# Reshaping a Minibinder Surface Against RcdA

The surface covered by this binder has two characters. Part of it is greasy, made of leucine, valine, methionine and phenylalanine side chains on the target's helices. Part of it is strongly basic, with several arginines close together. A good partner has to satisfy both.

The target is the regulator of CtrA degradation, RcdA, from Sphingomonas, and the chain used here may be only one domain of it. The binder is a 70-residue minibinder. Every structure and every binding effect described below was computed, not measured; the effects are plausible, but they remain predictions.

Target sequence: MDVPANGAMVHRRLIDSMYVEAMVLADEARAYFDQGGLAERAMLHPMARVVLSCESLKITTRLMHVIAWLLTQKAIDAGEMSAELADDPLRVLPAGPETEDDALATMPAGTQTLIRASIDLYRRAERMERSRSAPPAASPARAMFERLATRL

Starting binder sequence: GEEIISTEEPMILMEKTKKGTLFIAVNDDYGLEMGEIPMEKAELALEMLEELYPKSADQIRELFEKVMAQ

The predicted pose of the binder on its target:
Amino acid sequence: MDVPANGAMVHRRLIDSMYVEAMVLADEARAYFDQGGLAERAMLHPMARVVLSCESLKITTRLMHVIAWLLTQKAIDAGEMSAELADDPLRVLPAGPETEDDALATMPAGTQTLIRASIDLYRRAERMERSRSAPPAASPARAMFERLATRL
Amino acid sequence: GEEIISTEEPMILMEKTKKGTLFIAVNDDYGLEMGEIPMEKAELALEMLEELYPKSADQIRELFEKVMAQ
């Protein structure tokens, strides 16, 4: 690249990277729920199995929301959808389901990994969605770039 | 190529440009910021990023070293 890309190209690169991560995580979750987690789940007390079922639904819900949102962002980046249409409430990222710390602590290790990864992915999508706003004056990264642009 | 890290705090993209500068983009809770850094200031930029995002400092340094080795 001869000159740094503008914000649209950076946004596209970050969205594409997150989409790959989302698809990989979805496949890992599918494999875990199909077979990989059966031994861990079989060892749980009945109440813990109920919690695990709820948490499994939350993982799936997070991934469905993020992937749907990412597909919308990719359409915007490709010029197939206007940013004004993307602000439709039906196309914004909804509030993601939450997992309580004590519920997380009771889950098998494989489940905990998937929960944390799905939450992390959701937070990154939320940050990207907020990035369409003008940066606040207090942005530490902006201040860093401004300091680097001055003579030392 | 481009290198991206994704962490609990920021997403960071770094890339060497054809002009011999370092391009950095950062997405954190405050938004998306980017800039083109002269190569003589690249180490200073790394130090500032490590200070801004201490939980990600090791990953940021790894990203930086990977980009600089290209």

In the starting model, the binder laid a four-stranded sheet and its first helix across the target. Binder residues Phe23, Leu32 and Met34 met target Val10, on a helix near the start of the target chain. Binder Ile37, Leu44 and Met48 met target Leu148, on a helix near its end. Between these greasy areas, the binder's loops and strand 3 faced target Arg124, Arg127 and Arg130.

Each mutant below was built on the running best, meaning the strongest predicted design up to that point, and was compared with it.

## L32A

The first mutation, L32A, shortened a strand 4 side chain in the middle of the sheet, and predicted binding was severely reduced. In the starting design, Leu32 rested against target Val10, one greasy side chain against another. With alanine there, the model could no longer place the binder on the target with any confidence, so there were no new contacts to read. Alanine is also hydrophobic but much smaller, so the likely loss was bulk rather than character. The starting design remained the running best.

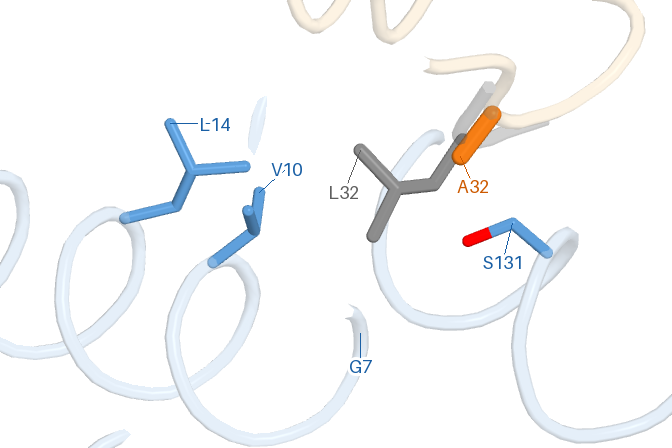
Close-up of L32A near target Gly7, Val10 and Leu14, with the old side chain in gray, the new one in orange and the target's residues in blue. Only one of the repeated predictions is pictured each time, with dashes for its possible hydrogen bonds; the text follows the consensus of the predictions, so the two can differ.

## E2I

E2I replaced an acid with a greasy side chain in the loop at the start of the binder, and it was predicted to be neutral. Glu2 had lain against target Arg13 and formed a salt bridge with it. Ile2 gave up the charge pairing but still lay against the same arginine. The retained contact may have offset the lost one, or this edge of the interface may simply matter little. The mutation was not carried forward.

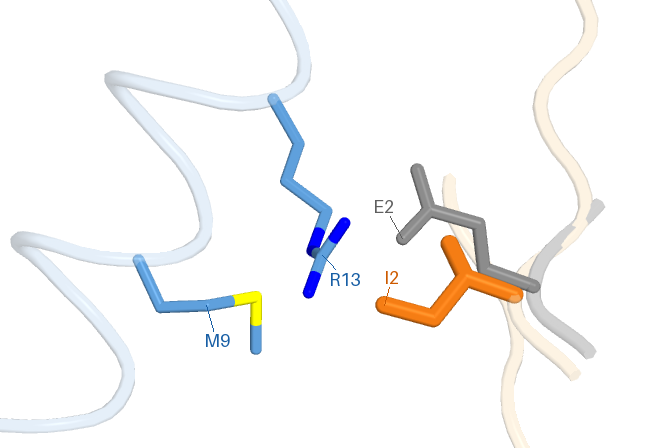
Close-up of E2I beside target Met9 and Arg13.

## A45K

On helix 1, A45K put a long, charged side chain where a tiny one had been, and the modelled interaction became weaker. Ala45 had made only marginal contact with target Met144 and Leu148. Lys45 reached both, and its side chain hydrogen-bonded to the backbone of Met144. Elsewhere, however, binder Asn27 lost its contact with target Met128 and its hydrogen bond to Ser131, and binder Lys41 lost a bond to the backbone of Leu148. A plausible reading is that the larger side chain disturbed a close fit, costing more than its new contacts returned. The mutant was dropped.

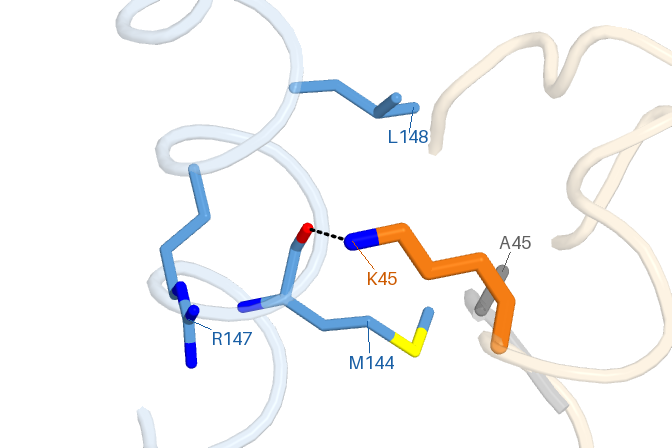
Close-up of A45K near target Met144, Arg147 and Leu148.

## N27E

N27E introduced a negative charge on strand 3, and predicted binding was improved. Asn27 had touched target Met128 and hydrogen-bonded to Ser131. Glu27 gave up both in the model and formed a salt bridge with target Arg127 instead. Binder Asp29 lost its own salt bridge with that arginine, so the two acids appeared to trade places as its partner. The gain fits a simple inference: a negative side chain suits this basic stretch better than a neutral one. N27E was carried forward as the new running best.

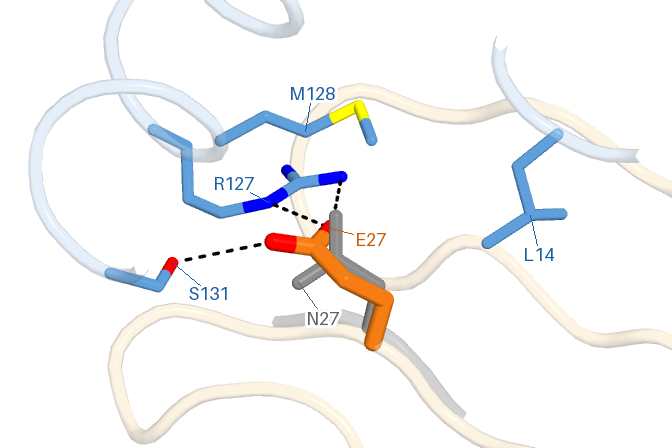
Close-up of N27E near target Arg127, Met128 and Ser131.

## E27Q

E27Q kept almost the same size and shape but removed the charge, which made it a sharp test of the previous step. Predicted affinity decreased. Gln27 lost the salt bridge with target Arg127, and it recovered the contact with Met128 and the hydrogen bond to Ser131 that asparagine had made. Asp29 also regained its salt bridge with Arg127. Even so, the mutant fell behind, which suggests that the charge at position 27 was worth more than the polar contacts that replaced it. Glu27 stayed.

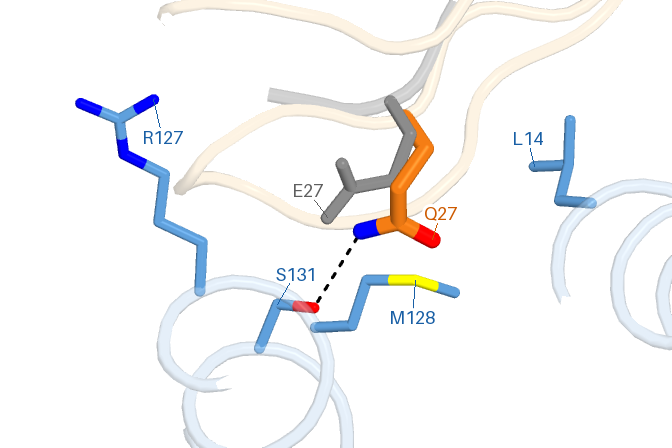
Close-up of E27Q near target Arg127, Met128 and Ser131.

## I4E

I4E placed a charge on strand 1 where a greasy side chain had been, and it was predicted to be strongly deleterious. Ile4 had rested on target Leu14; Glu4 found no lasting contact with the target at all. Nearby, binder Glu2 lost its salt bridge with Arg13, Ser6 its hydrogen bond to Arg124, and Glu8 its backbone hydrogen bond to Arg127. Binder Leu13 moved onto Leu14, but that did not rescue the design. Charge is a poor match for leucine, which probably explains much of the damage. Acids, then, were not welcome everywhere on this target. Ile4 was kept.

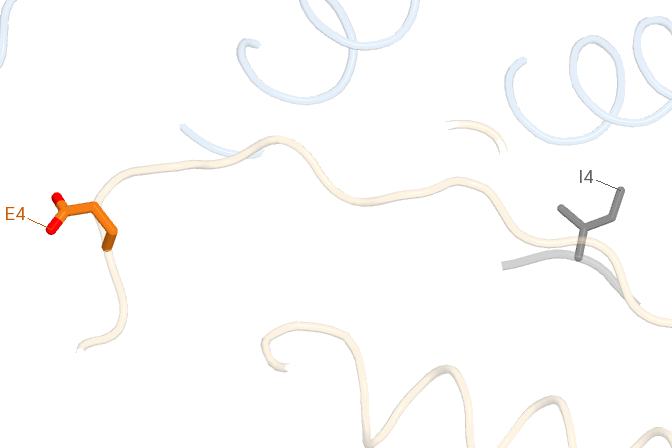
Close-up of I4E, with the old binder laid onto the new pose and no target residue near enough to be drawn.

## D29E

D29E lengthened an acid by one carbon in the loop after strand 3, and the modelled interaction got stronger. Asp29 had lain against target Arg127 and formed a salt bridge with Arg130. Glu29, surprisingly, showed only a marginal contact with Arg127 and no salt bridge. Binder Glu9 came to rest on Arg127, while Met11 lost its contact with Leu14. These changes do not account for the improvement. The charge was the same before and after, so the benefit came with the longer side chain, for reasons the model leaves open. D29E joined N27E in the running best.

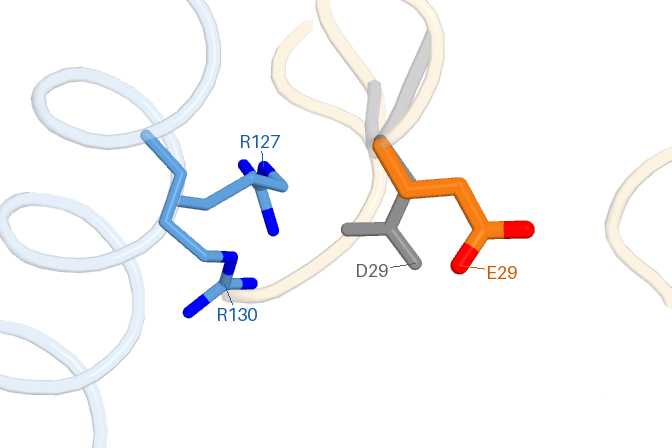
Close-up of D29E near target Arg127 and Arg130.

## P10V

P10V, at the start of strand 2, was predicted to be beneficial. The residue itself hardly met the target either way: Pro10 and Val10 both only grazed target Arg127. The differences lay around it. Binder Ile4 gained contact with target Ser17, Ser6 with Arg124, and Thr7 formed a backbone hydrogen bond to Arg127. In exchange, Glu9 and Glu27 no longer rested on Arg127, nor Met11 on Arg124. The new strand 1 contacts may have contributed, but that is a tentative reading, since others were lost. P10V was carried forward, so the running best now held N27E/D29E/P10V.

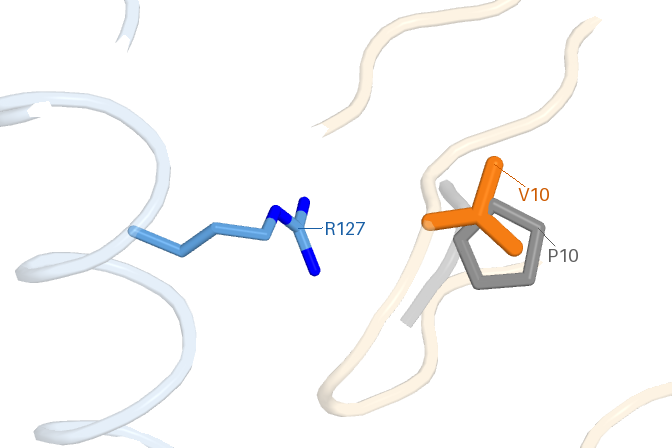
Close-up of P10V beside target Arg127.

## E50K

E50K reversed a charge on helix 1, and predicted binding was unchanged. Neither Glu50 nor Lys50 made a steady contact with the target. The one difference was at binder Lys41, whose side chain hydrogen-bonded to the backbone of target Thr150 instead of Arg151. With the mutated residue away from the interface, a neutral result is what one would expect. The running best stood.

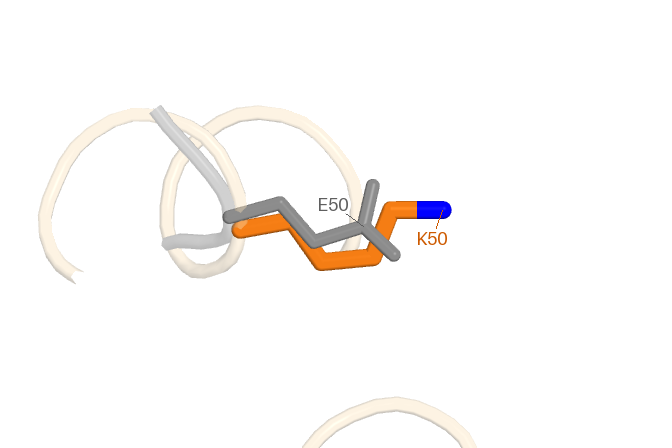
Close-up of E50K, with no target residue near enough to be drawn.

## A69S

Near the end of helix 2, A69S swapped a small greasy residue for a small polar one and was predicted to be neutral. Position 69 had no steady contact with the target before or after. Binder Glu2 gained contact with target Arg13, while Lys41 lost its hydrogen bond to the backbone of Arg151 and its contact with Leu152. These distant shifts made no visible difference to the prediction. Ala69 was retained.

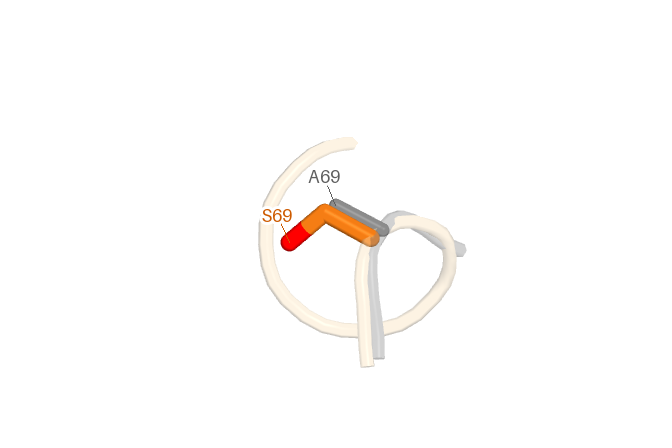
Close-up of A69S, with no target residue near enough to be drawn.

## E2D

E2D returned to the first loop, this time keeping the charge but shortening the side chain; predicted affinity held level. Glu2 had formed a salt bridge with target Arg13, whereas Asp2 made no steady contact, perhaps because it was too short. Small exchanges followed elsewhere: binder Met34 gained Asn6, Phe23 lost Pro4 and Leu32 lost Gly7. Together with E2I, this mutant suggests that the salt bridge at position 2 was dispensable. The mutation was not adopted.

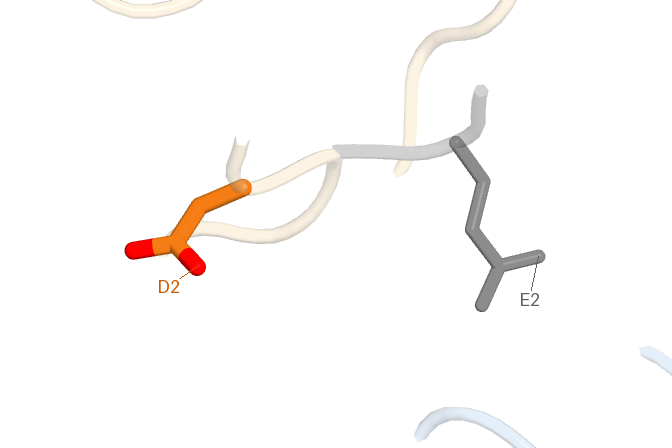
Close-up of E2D, with the old binder laid onto the new pose and no target residue near enough to be drawn.

## L52I

L52I, on helix 1, exchanged two greasy side chains of equal size, and the predicted binding did not move. Leu52 had lain against target Pro140 and Met144, and Ile52 lay against the same pair. With size and character both preserved, the target seemed indifferent to where the side chain branched. Leu52 stayed in the running best.

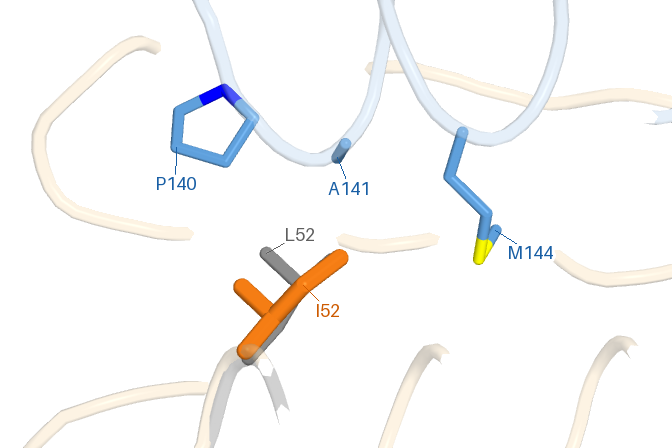
Close-up of L52I near target Pro140, Ala141 and Met144.

## E9A

E9A removed an acid from the loop before strand 2 and was predicted to be neutral. This might seem odd so close to target Arg127, but Glu9 only skimmed that arginine, and Ala9 did the same. Binder Leu44 gained contact with Leu152, and Lys41 lost its bond to the backbone of Arg151. The inference is that a negative charge counts for little here unless it engages the arginine properly. Glu9 was kept.

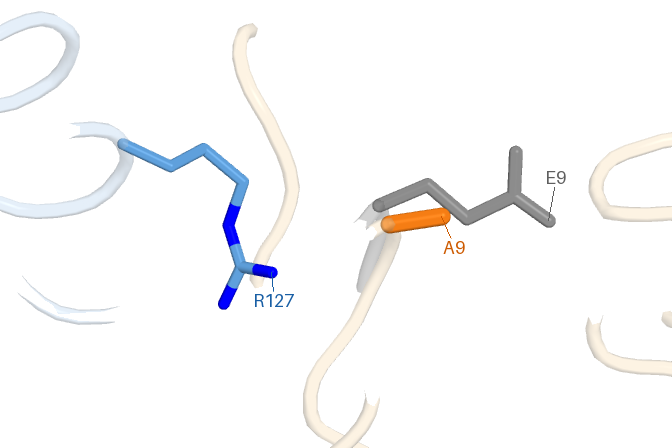
Close-up of E9A beside target Arg127.

## E29L

E29L replaced the loop's acid with a greasy side chain of moderate size, and predicted binding was drastically reduced. Glu29 had made only slight contact with target Arg127 and Ser131. With Leu29, the model lost its confident placement of the binder altogether. Those slight contacts alone would not have foretold so large a drop. Losing a negative charge beside basic residues is one likely contributor, as both acids tried at this position were far better tolerated. Glu29 remained.

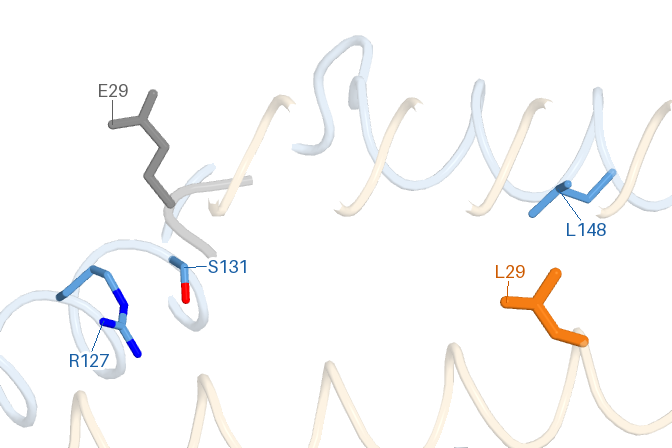
Close-up of E29L near target Arg127, Ser131 and Leu148, with the mutant laid onto the earlier design's pose.

## L13F

L13F enlarged a greasy strand 2 side chain into an aromatic one, and the modelled interaction weakened. Leu13 had rested on both target Arg13 and Leu14; Phe13 kept the arginine but lost the leucine. Binder Lys41 also shifted its backbone bond from Arg151 to Thr150, much as it had in neutral mutants, so that change is an unlikely cause. The bulkier ring probably fitted this spot less well. Leu13 was retained.

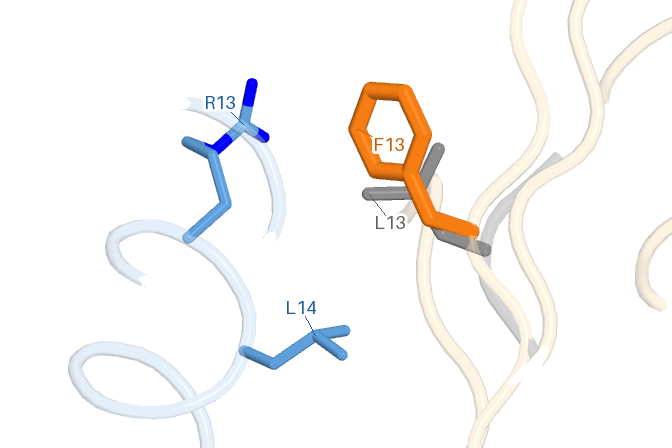
Close-up of L13F near target Arg13 and Leu14.

## E36P

E36P put a rigid, uncharged residue near the end of strand 4, and predicted affinity was essentially unchanged. Glu36 had only brushed target Val3, and Pro36 made no steady contact. Binder Phe23 lost Pro4, and Lys41 lost its contacts with Arg151 and Leu152, without a noticeable penalty. Position 36 evidently contributed little, so the running best was left as it was.

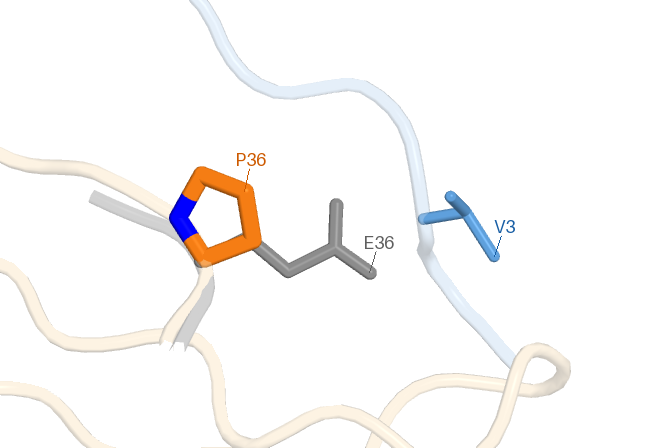
Close-up of E36P beside target Val3.

## The final design

The overall best was the starting design with N27E/D29E/P10V, and its predicted binding was far stronger than the starting point's. In its confident model, Glu27 formed a salt bridge with target Arg127 while also touching Met128 and hydrogen-bonding to Ser131.

Final binder sequence: GEEIISTEEVMILMEKTKKGTLFIAVEDEYGLEMGEIPMEKAELALEMLEELYPKSADQIRELFEKVMAQ

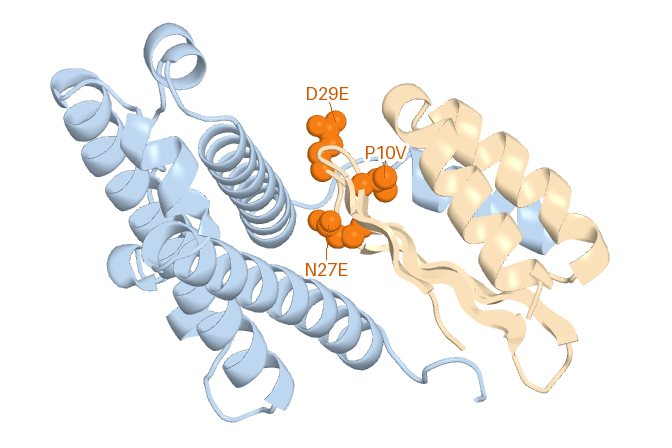
The whole final complex, with the target in pale blue, the binder in pale orange and the side chains that differ from the start as orange spheres.

## What this target wants from a binder

The predictions favor greasy side chains against the target's greasy helices. Binder position 32 needs more bulk than alanine beside Val10, and position 4 should stay hydrophobic near Leu14. Position 13 favors leucine over the larger phenylalanine, while position 52 accepts leucine or isoleucine. Phe23, Met34, Ile37, Leu44 and Met48 also make greasy contacts, but they were never varied, so their importance is only inferred.

Facing the arginines, the predictions favor acids at two positions. At 27, glutamate outdid both asparagine and glutamine, which points to charge. At 29, glutamate outdid aspartate and leucine was very poor, though the contacts do not fully explain why. Valine is favored over proline at 10, probably through its effect on neighboring residues.

The things to avoid are a charge at position 4, a long lysine at position 45, and the loss of the acid at 29. Positions 2, 9, 36, 50 and 69 tolerated the changes tried, so they offer freedom but little expected gain. The broader lesson is to match charge to the arginines and grease to the greasy helices, and not to judge a mutation by its count of new contacts: A45K gained several and was still predicted to bind less well.